# Substitutions in a nanobody against histidinol phosphate phosphatase

The starting design is a 120-residue nanobody (VHH) modelled against histidinol phosphate phosphatase from Chloroflexota, and it sits across a patch of helix, strand and loop using all three CDRs and part of its framework. Every structure and binding effect described here is computed, not measured.

Target sequence, possibly one domain of the enzyme: MDEGRRAHVSAVSDLKDAVLLTSELNTLAHYGRAEAWQRLVDATCIQRTWGDAYGYALVATGRAEIMVDPITEVWDCDPLPVTLEEAGGTFTDWRGRPTIYGGEAIATNGMLFEQVMGLVAGTRRAGQRGQTGL

Starting nanobody: QVQLQESGGGLVQAGGSLRLSCAASGSDYDYLSIGWYRQAPGKEREQVAGIISSGYPYYADSVKGRFTISRDNDTVYLQMNSLKPEDTAVYYCAAFVYIDEEYGRAKKYWGQGTQVTVSS

The two are predicted to dock like this:
């Protein structure tokens, strides 16, 4: 049983004041997210690494603002949407869809959701398209 | 292009209620979130509340417990209860839309705004 008080996300509304989290730095480059991560780093004030469960709990309790993971397993995510929603935040994939099945995840305090999505929704390569059949 | 039409603003006494509406239309209507911002004279525009595509709402601390955002199809509502003079501002609807899946791009569209004035 949790404490008698409901968890609550922080009220930080500007990225320059935000604490940014990820589980493992090496997975960001491995899964093609290094540019998105760098944009988040450049916009936020503090970056830390914490294990999956702890990072999301820090967002839900208002101790950090943003948690991003470029690779997730469904069983690690199963409780997170409810946890973040009850705390007043968001839990989505990197396309902003509220799902645990995306294989990737972003949690925010809600007030930063659009700013975060704007930074992770960048152009992958100049002139690159799906015409190669990939 | 997404177009947004706000309505429901006006003059109300402190403690009163107003309900804002935002009707969204456009060809690429697959949005990530839609919500409300406000700008008081001499202040920066601030986010008030938003709702993501699943229906999850989020709120600024200053309005929690007093304002409720909800969505019905292409219309988003902001129910504003227990209004205070500090809530006086122009309220803007904004939609955050995913416009380029290949390149992962998103864009924000704004309404023209509706005035809310709360008198003592």
């Amino acid at each position: 049983m949790d404490e008698g008080r409901r968890a609550h996300v922080s009220a930080v509304s500007d990225l320059k004041d935000a604490v940014l989290l990820t589980s493992e730095l090496n997975t960001l480059a491995h899964y093609g997210r290094a540019e998105a991560w760098q944009r988040l780093v450049d916009a936020t004030c503090i970056q830390r690494t914490w294990g999956d469960a702890y990072g999301y709990a820090l967002v839900a309790t208002g101790r950090a603002e943003i948690m991003v993971d470029p690779i997730t397993e469904v069983w690690d995510c199963d409780p997170l949407p409810v946890t973040l929603e009850e705390a007043g935040g968001t839990f989505t994939d990197w396309r902003g869809r509220p799902t645990i099945y995306g294989g990737e995840a972003i949690a925010t305090n809600g007030m930063l959701f659009e700013q975060v999505m704007g930074l992770v929704a960048g152009t992958r390569r100049a002139g690159q398209r799906g015409q190669t059949g990939l | 292009q997404v177009q947004l039409q706000e309505s429901g603003g006006g003059l109300v006494q402190a403690g009163g209620s107003l309900r804002l509406s935002c009707a969204a239309s456009g060809s690429d209507y697959d949005y990530l979130s839609i919500g409300w911002y406000r700008q008081a004279p001499g202040k920066e525009r601030e986010q008030v509340a938003g709702i993501i595509s699943s229906g999850y709402p989020y709120y600024a601390d200053s309005v929690k417990g007093r304002f409720t955002i909800s969505r019905d199809n292409d219309t988003v509502y902001l129910q504003m209860n227990s209004l205070k003079p500090e809530d006086t501002a122009v309220y803007y609807c904004a939609a955050f839309v995913y416009i380029d899946e290949e390149y992962g791009r998103a864009k924000k569209y704004w309404g023209q705004g509706t005035q809310v004035t709360v008198s003592s």

Numbering is sequential along each chain and follows no antibody scheme.

The binder's L32, S33 and I52 lie against target F113, while its S33, Y37 and K108 make polar contacts with target E114 on the same helix. In CDR2, S54 touches target P98, Y56 hydrogen-bonds to target E85, and Y58 covers target T90, G110 and M111. In CDR3, F96 rests on target E114 and M117, Y98 meets target R95, and G104 pairs its backbone with target G122. Framework residues Q47 and A60 touch target M111, and D61 reaches target A11.

Each variant is made from the running best, initially this design, and compared with it.

## Y58N

Y58N in CDR2 is expected to reduce affinity and is not kept. The tyrosine spreads over target T90, G110 and M111, whereas the asparagine variant cannot be placed reliably. A short polar amide is probably a poor replacement for a broad ring on this surface.

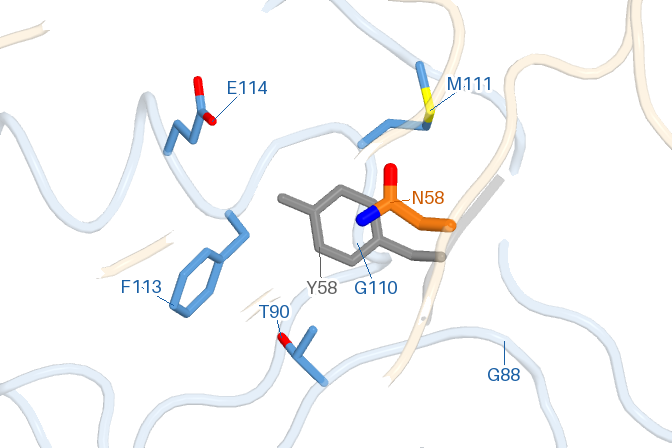
Y58N near target T90, G110 and M111, with the old side chain gray, the new one orange and target residues blue. Each close-up shows one of several predicted models, with close polar atoms joined by dashes; the text goes by what most predictions agree on, which may be fewer bonds.

## Y59N, Y98V and G104L

The variant combining Y59N in CDR2 with Y98V and G104L in CDR3 scores below the starting design and is dropped. Beforehand, Y59 only grazes target M111, Y98 leans on target R95, and G104 hydrogen-bonds to the backbone of target G122. Afterwards the binding position is uncertain. Losing the rings or crowding the glycine site could each be responsible.

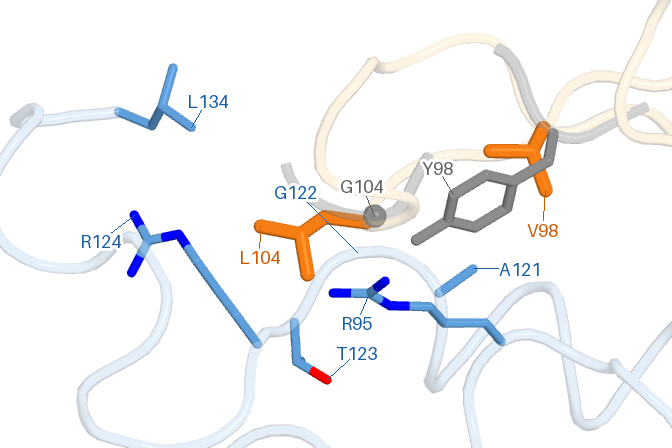
G104L and Y98V with target R95 and A121 to R124.

## S33H

With S33H in CDR1, the nanobody is predicted to bind more weakly, so serine stays. It fits against target F113 while hydrogen-bonding to target E114. Histidine can also donate a hydrogen bond, but its ring may be too large here, and the model finds no dependable arrangement for it.

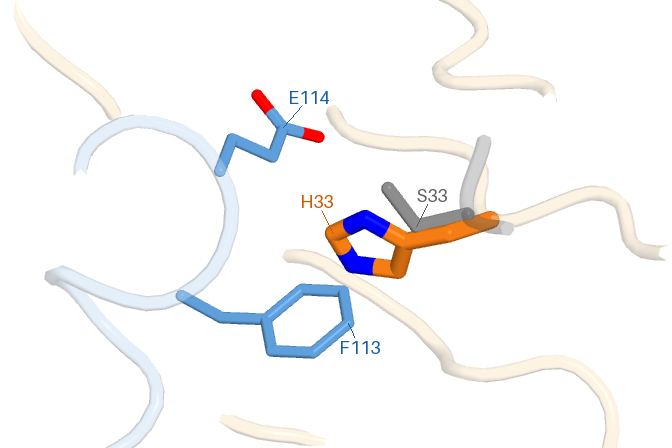
S33H beside target F113 and E114.

## I34R

I34R in CDR1 is expected to enhance affinity and becomes the running best. Neither isoleucine nor arginine makes a lasting contact with the target, so the contacts do not explain the gain. An indirect effect on the neighboring CDR1 residues is possible.

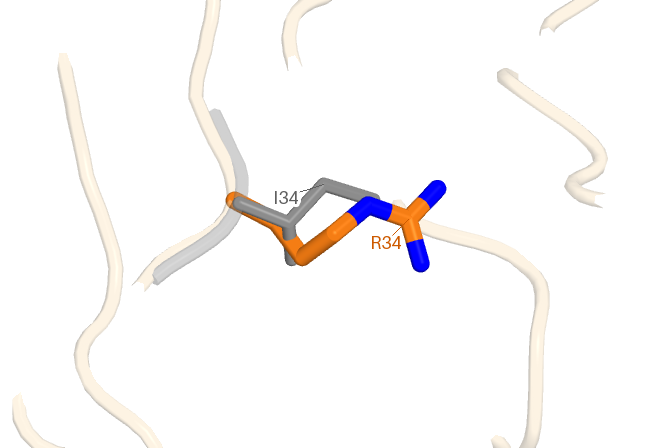
I34R, with no target residue close enough to be drawn.

## S33N and Y58Q

Together, S33N and Y58Q score far below the running best and are discarded. The pair replaces the serine that bonds to target E114 and the ring that covers target T90, G110 and M111, and the complex is no longer well defined. Both positions have already fared poorly when changed alone, so either amide could contribute.

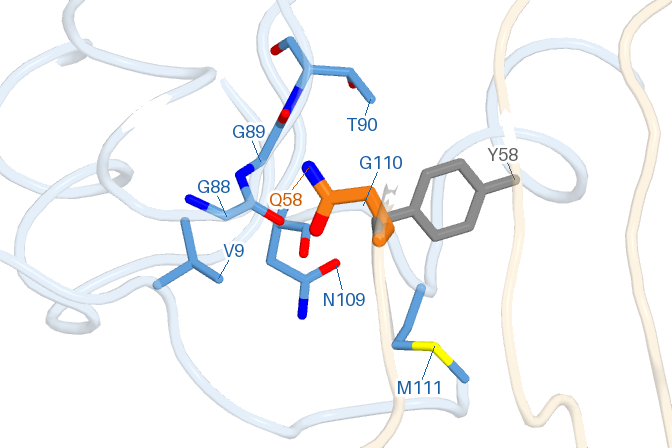
Y58Q laid onto the earlier design's pose, near target T90, G110 and M111.

## A106N

A106N in CDR3 is predicted to bind more tightly and is carried forward with I34R. Alanine makes only glancing contact with target A121, while asparagine hydrogen-bonds to the backbone of target M117. Elsewhere, binder D30 gains a salt bridge to target R97, and binder Y56 recovers its starting hydrogen bond to target E85. The benefit may come from both the new amide bond and a better overall seating.

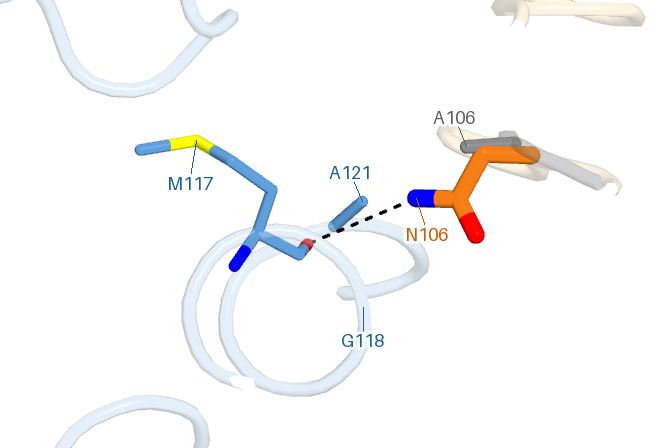
A106N beside target M117, G118 and A121.

## S33M and F96L

Pairing S33M in CDR1 with F96L in CDR3 is expected to reduce affinity sharply, and the running best stands. Methionine cannot reproduce the serine's hydrogen bond to target E114, and leucine offers less surface than the phenylalanine lying on target E114 and M117. The variant has no trustworthy placement, and this result alone cannot separate the two effects.

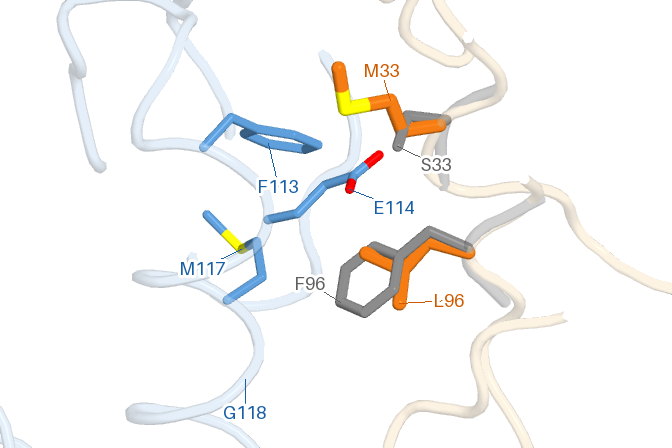
F96L and S33M laid onto the earlier design's pose, near target F113, E114 and M117.

## S54D

S54D in CDR2 scores far below the running best and is set aside. Serine sits against target P98, but with aspartate the model cannot settle on a binding position. A likely reason is that a carboxylate beside a proline ring gives up water without gaining a charged partner.

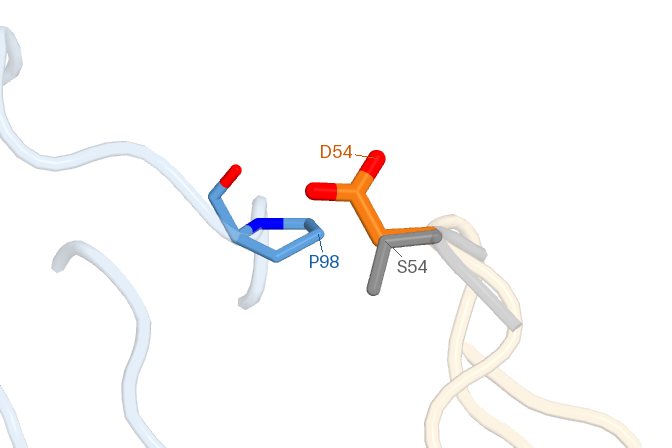
S54D laid onto the earlier design's pose, next to target P98.

## D30E and E101I

A variant with D30E in CDR1 and E101I in CDR3 is predicted to bind much more weakly and is not retained. Position 30 keeps its salt bridge to target R97. At position 101, glutamate's salt bridges to target R95 and R97 give way to marginal contact from isoleucine. The nanobody shifts, losing the hydrogen bonds from its Y56 to target E85 and its N106 to target M117. The missing charge is the likelier cause, though neither substitution is tested alone.

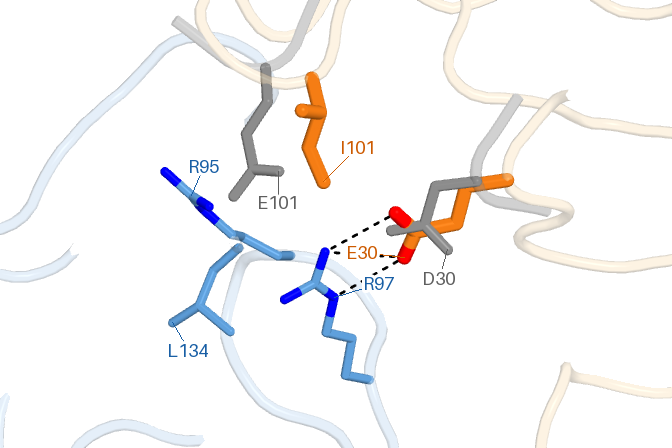
E101I and D30E with target R95 and R97.

## G104T

A large loss of affinity is expected from G104T in CDR3, so glycine remains. Its backbone pairs with that of target G122, whereas the threonine variant has no reliable docking position. Since the leucine-containing variant also scores poorly, this stretch may need glycine's flexibility or the room left by having no side chain.

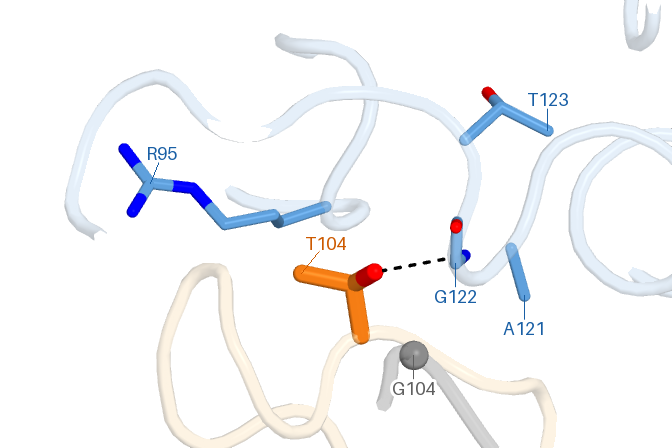
G104T near target A121, G122 and T123.

## Y58L

Y58L scores far below the running best and is also dropped. The tyrosine's contacts with target T90, G110 and M111 are replaced by an uncertain complex. Leucine is nonpolar but branched and shorter, which suggests that hydrophobicity alone cannot stand in for a flat ring.

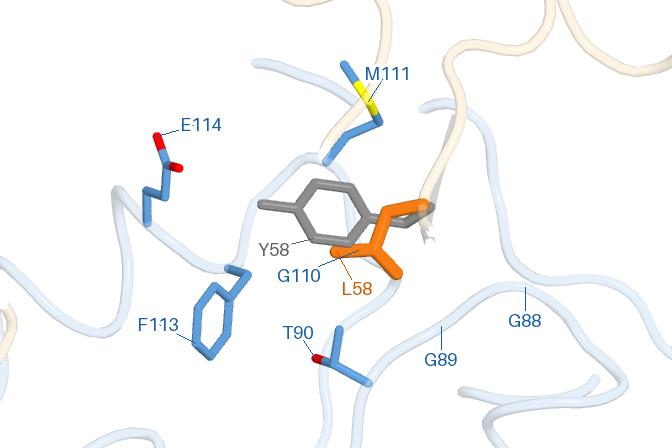
Y58L laid onto the earlier design's pose, near target T90, G110 and M111.

## L32V, Y56R and F96L

The combination of L32V in CDR1, Y56R in CDR2 and F96L in CDR3 is expected to enhance affinity, and all three enter the running best. Position 32 trades contact with target G96 for contact with target F113. Arginine 56 lies against target E85 without the tyrosine's hydrogen bond, but brings a complementary charge. Leucine 96 still touches target E114 and no longer reaches M117.

Elsewhere, binder Y98 gains a hydrogen bond to the backbone of target R95, and binder E102 forms a salt bridge with target R124. No single substitution can take the credit. F96L is tolerated in this setting, however, which casts more suspicion on S33M in their earlier pairing.

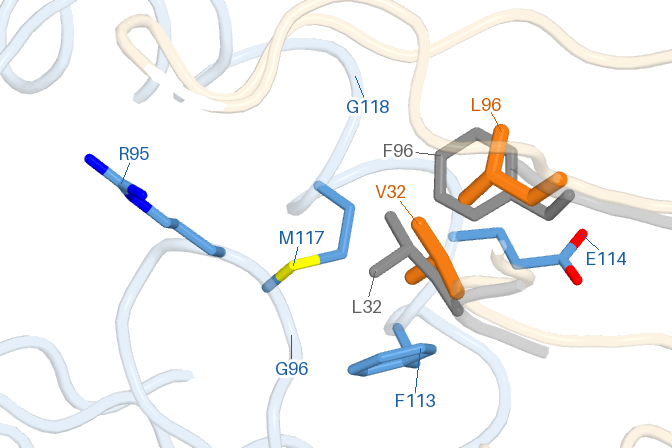
L32V and F96L near target G96, F113, E114 and M117.

## I52L and Y98S

With I52L in CDR2 and Y98S in CDR3, the design is predicted to bind more tightly and becomes the running best. Leucine keeps isoleucine's contacts with target P98 and F113 and also reaches target T90. Serine gives up the tyrosine's packing against target R95 and R97 and its bond to the R95 backbone, merely brushing R97.

Meanwhile, the backbone of binder Y31 bonds to target R97, binder V32 meets target G96, and binder E101 settles against target R95. Binder A60, L96 and N106 lose their contacts with target M111, E114 and M117, respectively. Better filling at position 52 or extra room around the target's arginines could explain the net gain.

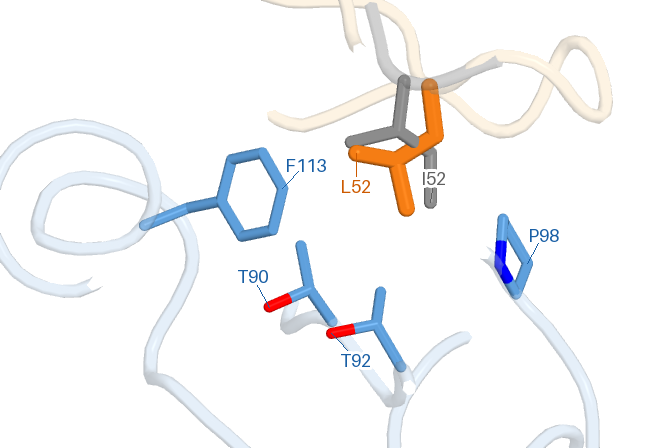
I52L among target T90, T92, P98 and F113.

## Y58F

Y58F is expected to leave affinity about unchanged, and tyrosine is retained. Both rings cover target T90, G110, M111 and F113, and binder L96 regains contact with target E114. Set beside the asparagine and leucine results, this suggests that the ring matters and the hydroxyl is dispensable.

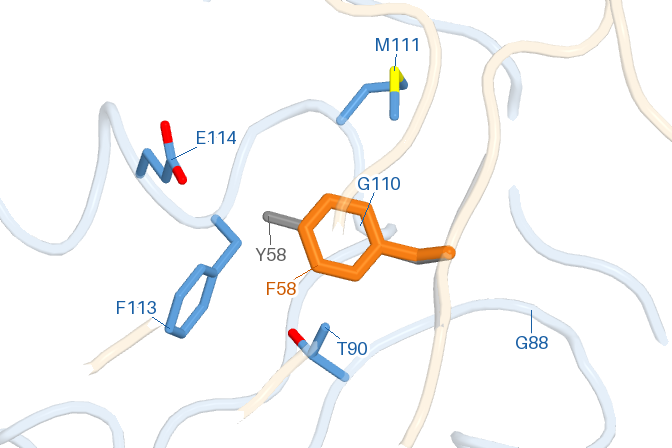
Y58F against target T90, G110, M111 and F113.

## E101D

E101D in CDR3 scores about level with the running best, which keeps its glutamate. Aspartate preserves the packing against target R95 and the salt bridges to R95 and R97, although binder Y31 loses its backbone bond to target R97. Charge appears to matter more here than side-chain length.

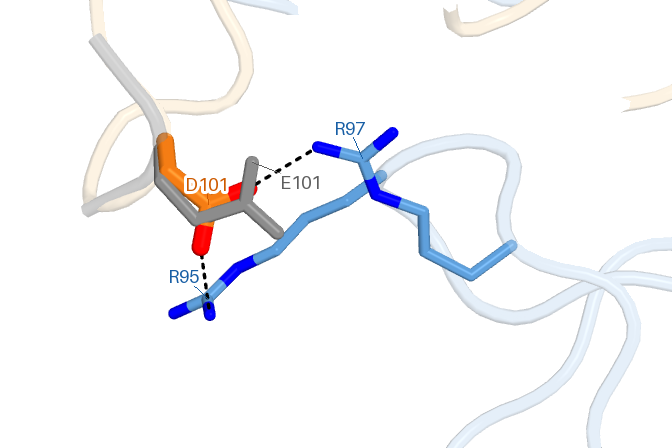
E101D with target R95 and R97.

## Y58S and E102Q

Y58S with E102Q in CDR3 is predicted to bind far more weakly and is discarded. Serine removes the ring from target T90, G110, M111 and F113, while glutamine removes the charge that pairs with target R124. No convincing complex emerges. The other position 58 variants make the lost ring a plausible cause, leaving the cost of E102Q unknown.

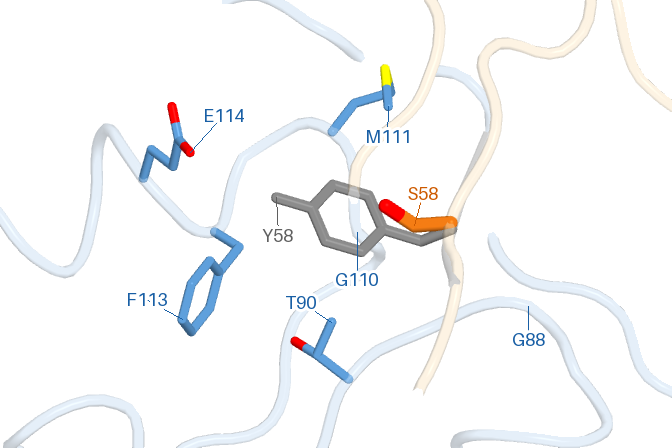
Y58S laid onto the earlier design's pose, near target T90, G110, M111 and F113.

## L52F and R105K

L52F in CDR2 and R105K in CDR3 together score far below the running best, and neither is kept. Leucine fits among target T90, P98 and F113, and arginine rests on target G122, but the variant's position is unresolved. Phenylalanine may overfill its site, or lysine may lack the flat guanidinium surface that suits contact with a glycine.

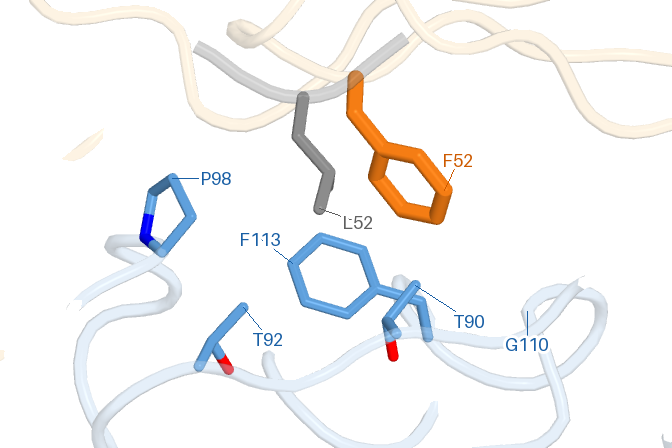
L52F among target T90, T92, P98 and F113.

## Y31H

Y31H in CDR1 is expected to reduce affinity greatly, so tyrosine stays. Its backbone bonds to target R97, whereas histidine holds no persistent contact. Binder E101 and Y103 also lose their packing against target R95 and T123, respectively, while binder A60 regains target M111. Histidine has the same backbone atoms, so the tyrosine side chain probably helps by positioning the surrounding loops.

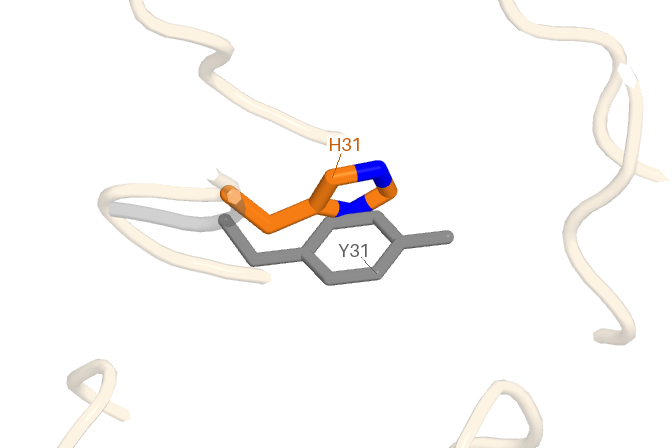
Y31H, with no target residue near enough to be shown.

## The final design

The overall best carries L32V, I34R, I52L, Y56R, F96L, Y98S and A106N. It scores far above the starting design, and its interface is predicted with confidence.

Final nanobody: QVQLQESGGGLVQAGGSLRLSCAASGSDYDYVSRGWYRQAPGKEREQVAGILSSGRPYYADSVKGRFTISRDNDTVYLQMNSLKPEDTAVYYCAALVSIDEEYGRNKKYWGQGTQVTVSS

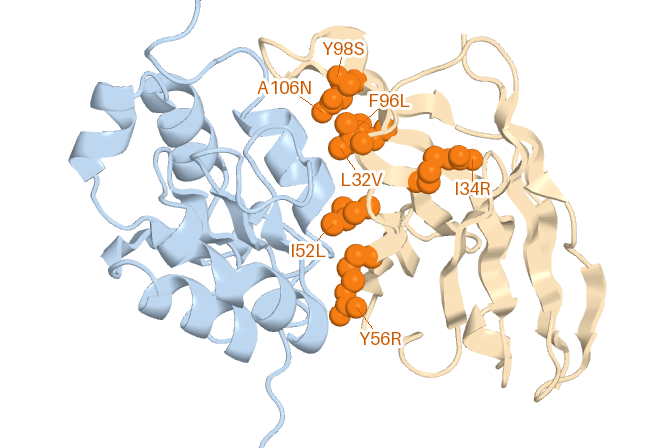
The whole final complex, with the target pale blue, the binder pale orange and side chains that differ from the start as orange spheres.

## What this target wants from a binder

The predictions favor close nonpolar packing around target T90, P98, G110, M111 and F113. The clearest preference is an aromatic ring at binder position 58, either tyrosine or phenylalanine. Medium-sized aliphatic residues suit positions 32 and 52, with valine and leucine in the best design, and small, neutral serine suits position 54. Target E114 is served by binder S33, Y37 and K108, of which only S33 is probed, with every variant replacing it scoring lower.

Around this center, the predictions favor complementary charges. Binder D30 and an acid at position 101 meet target R97, the latter also reaching target R95. Binder E102 pairs with target R124, and binder R56 forms a salt bridge with target E85 in the final model. Tyrosine is preferred to histidine at binder position 31, and glycine is favored at 104, beside the Y103 that now pairs its backbone with target G122. R34 and N106 are worth keeping for their predicted gains, although neither is among the final contacts.

The predictions argue against nonaromatic residues at binder position 58, larger ones at 33, aspartate at 54 and added bulk at 104. Removing the charge at 101 or 102, putting phenylalanine at 52 and putting lysine at 105 also look risky, though that evidence comes only from combined substitutions.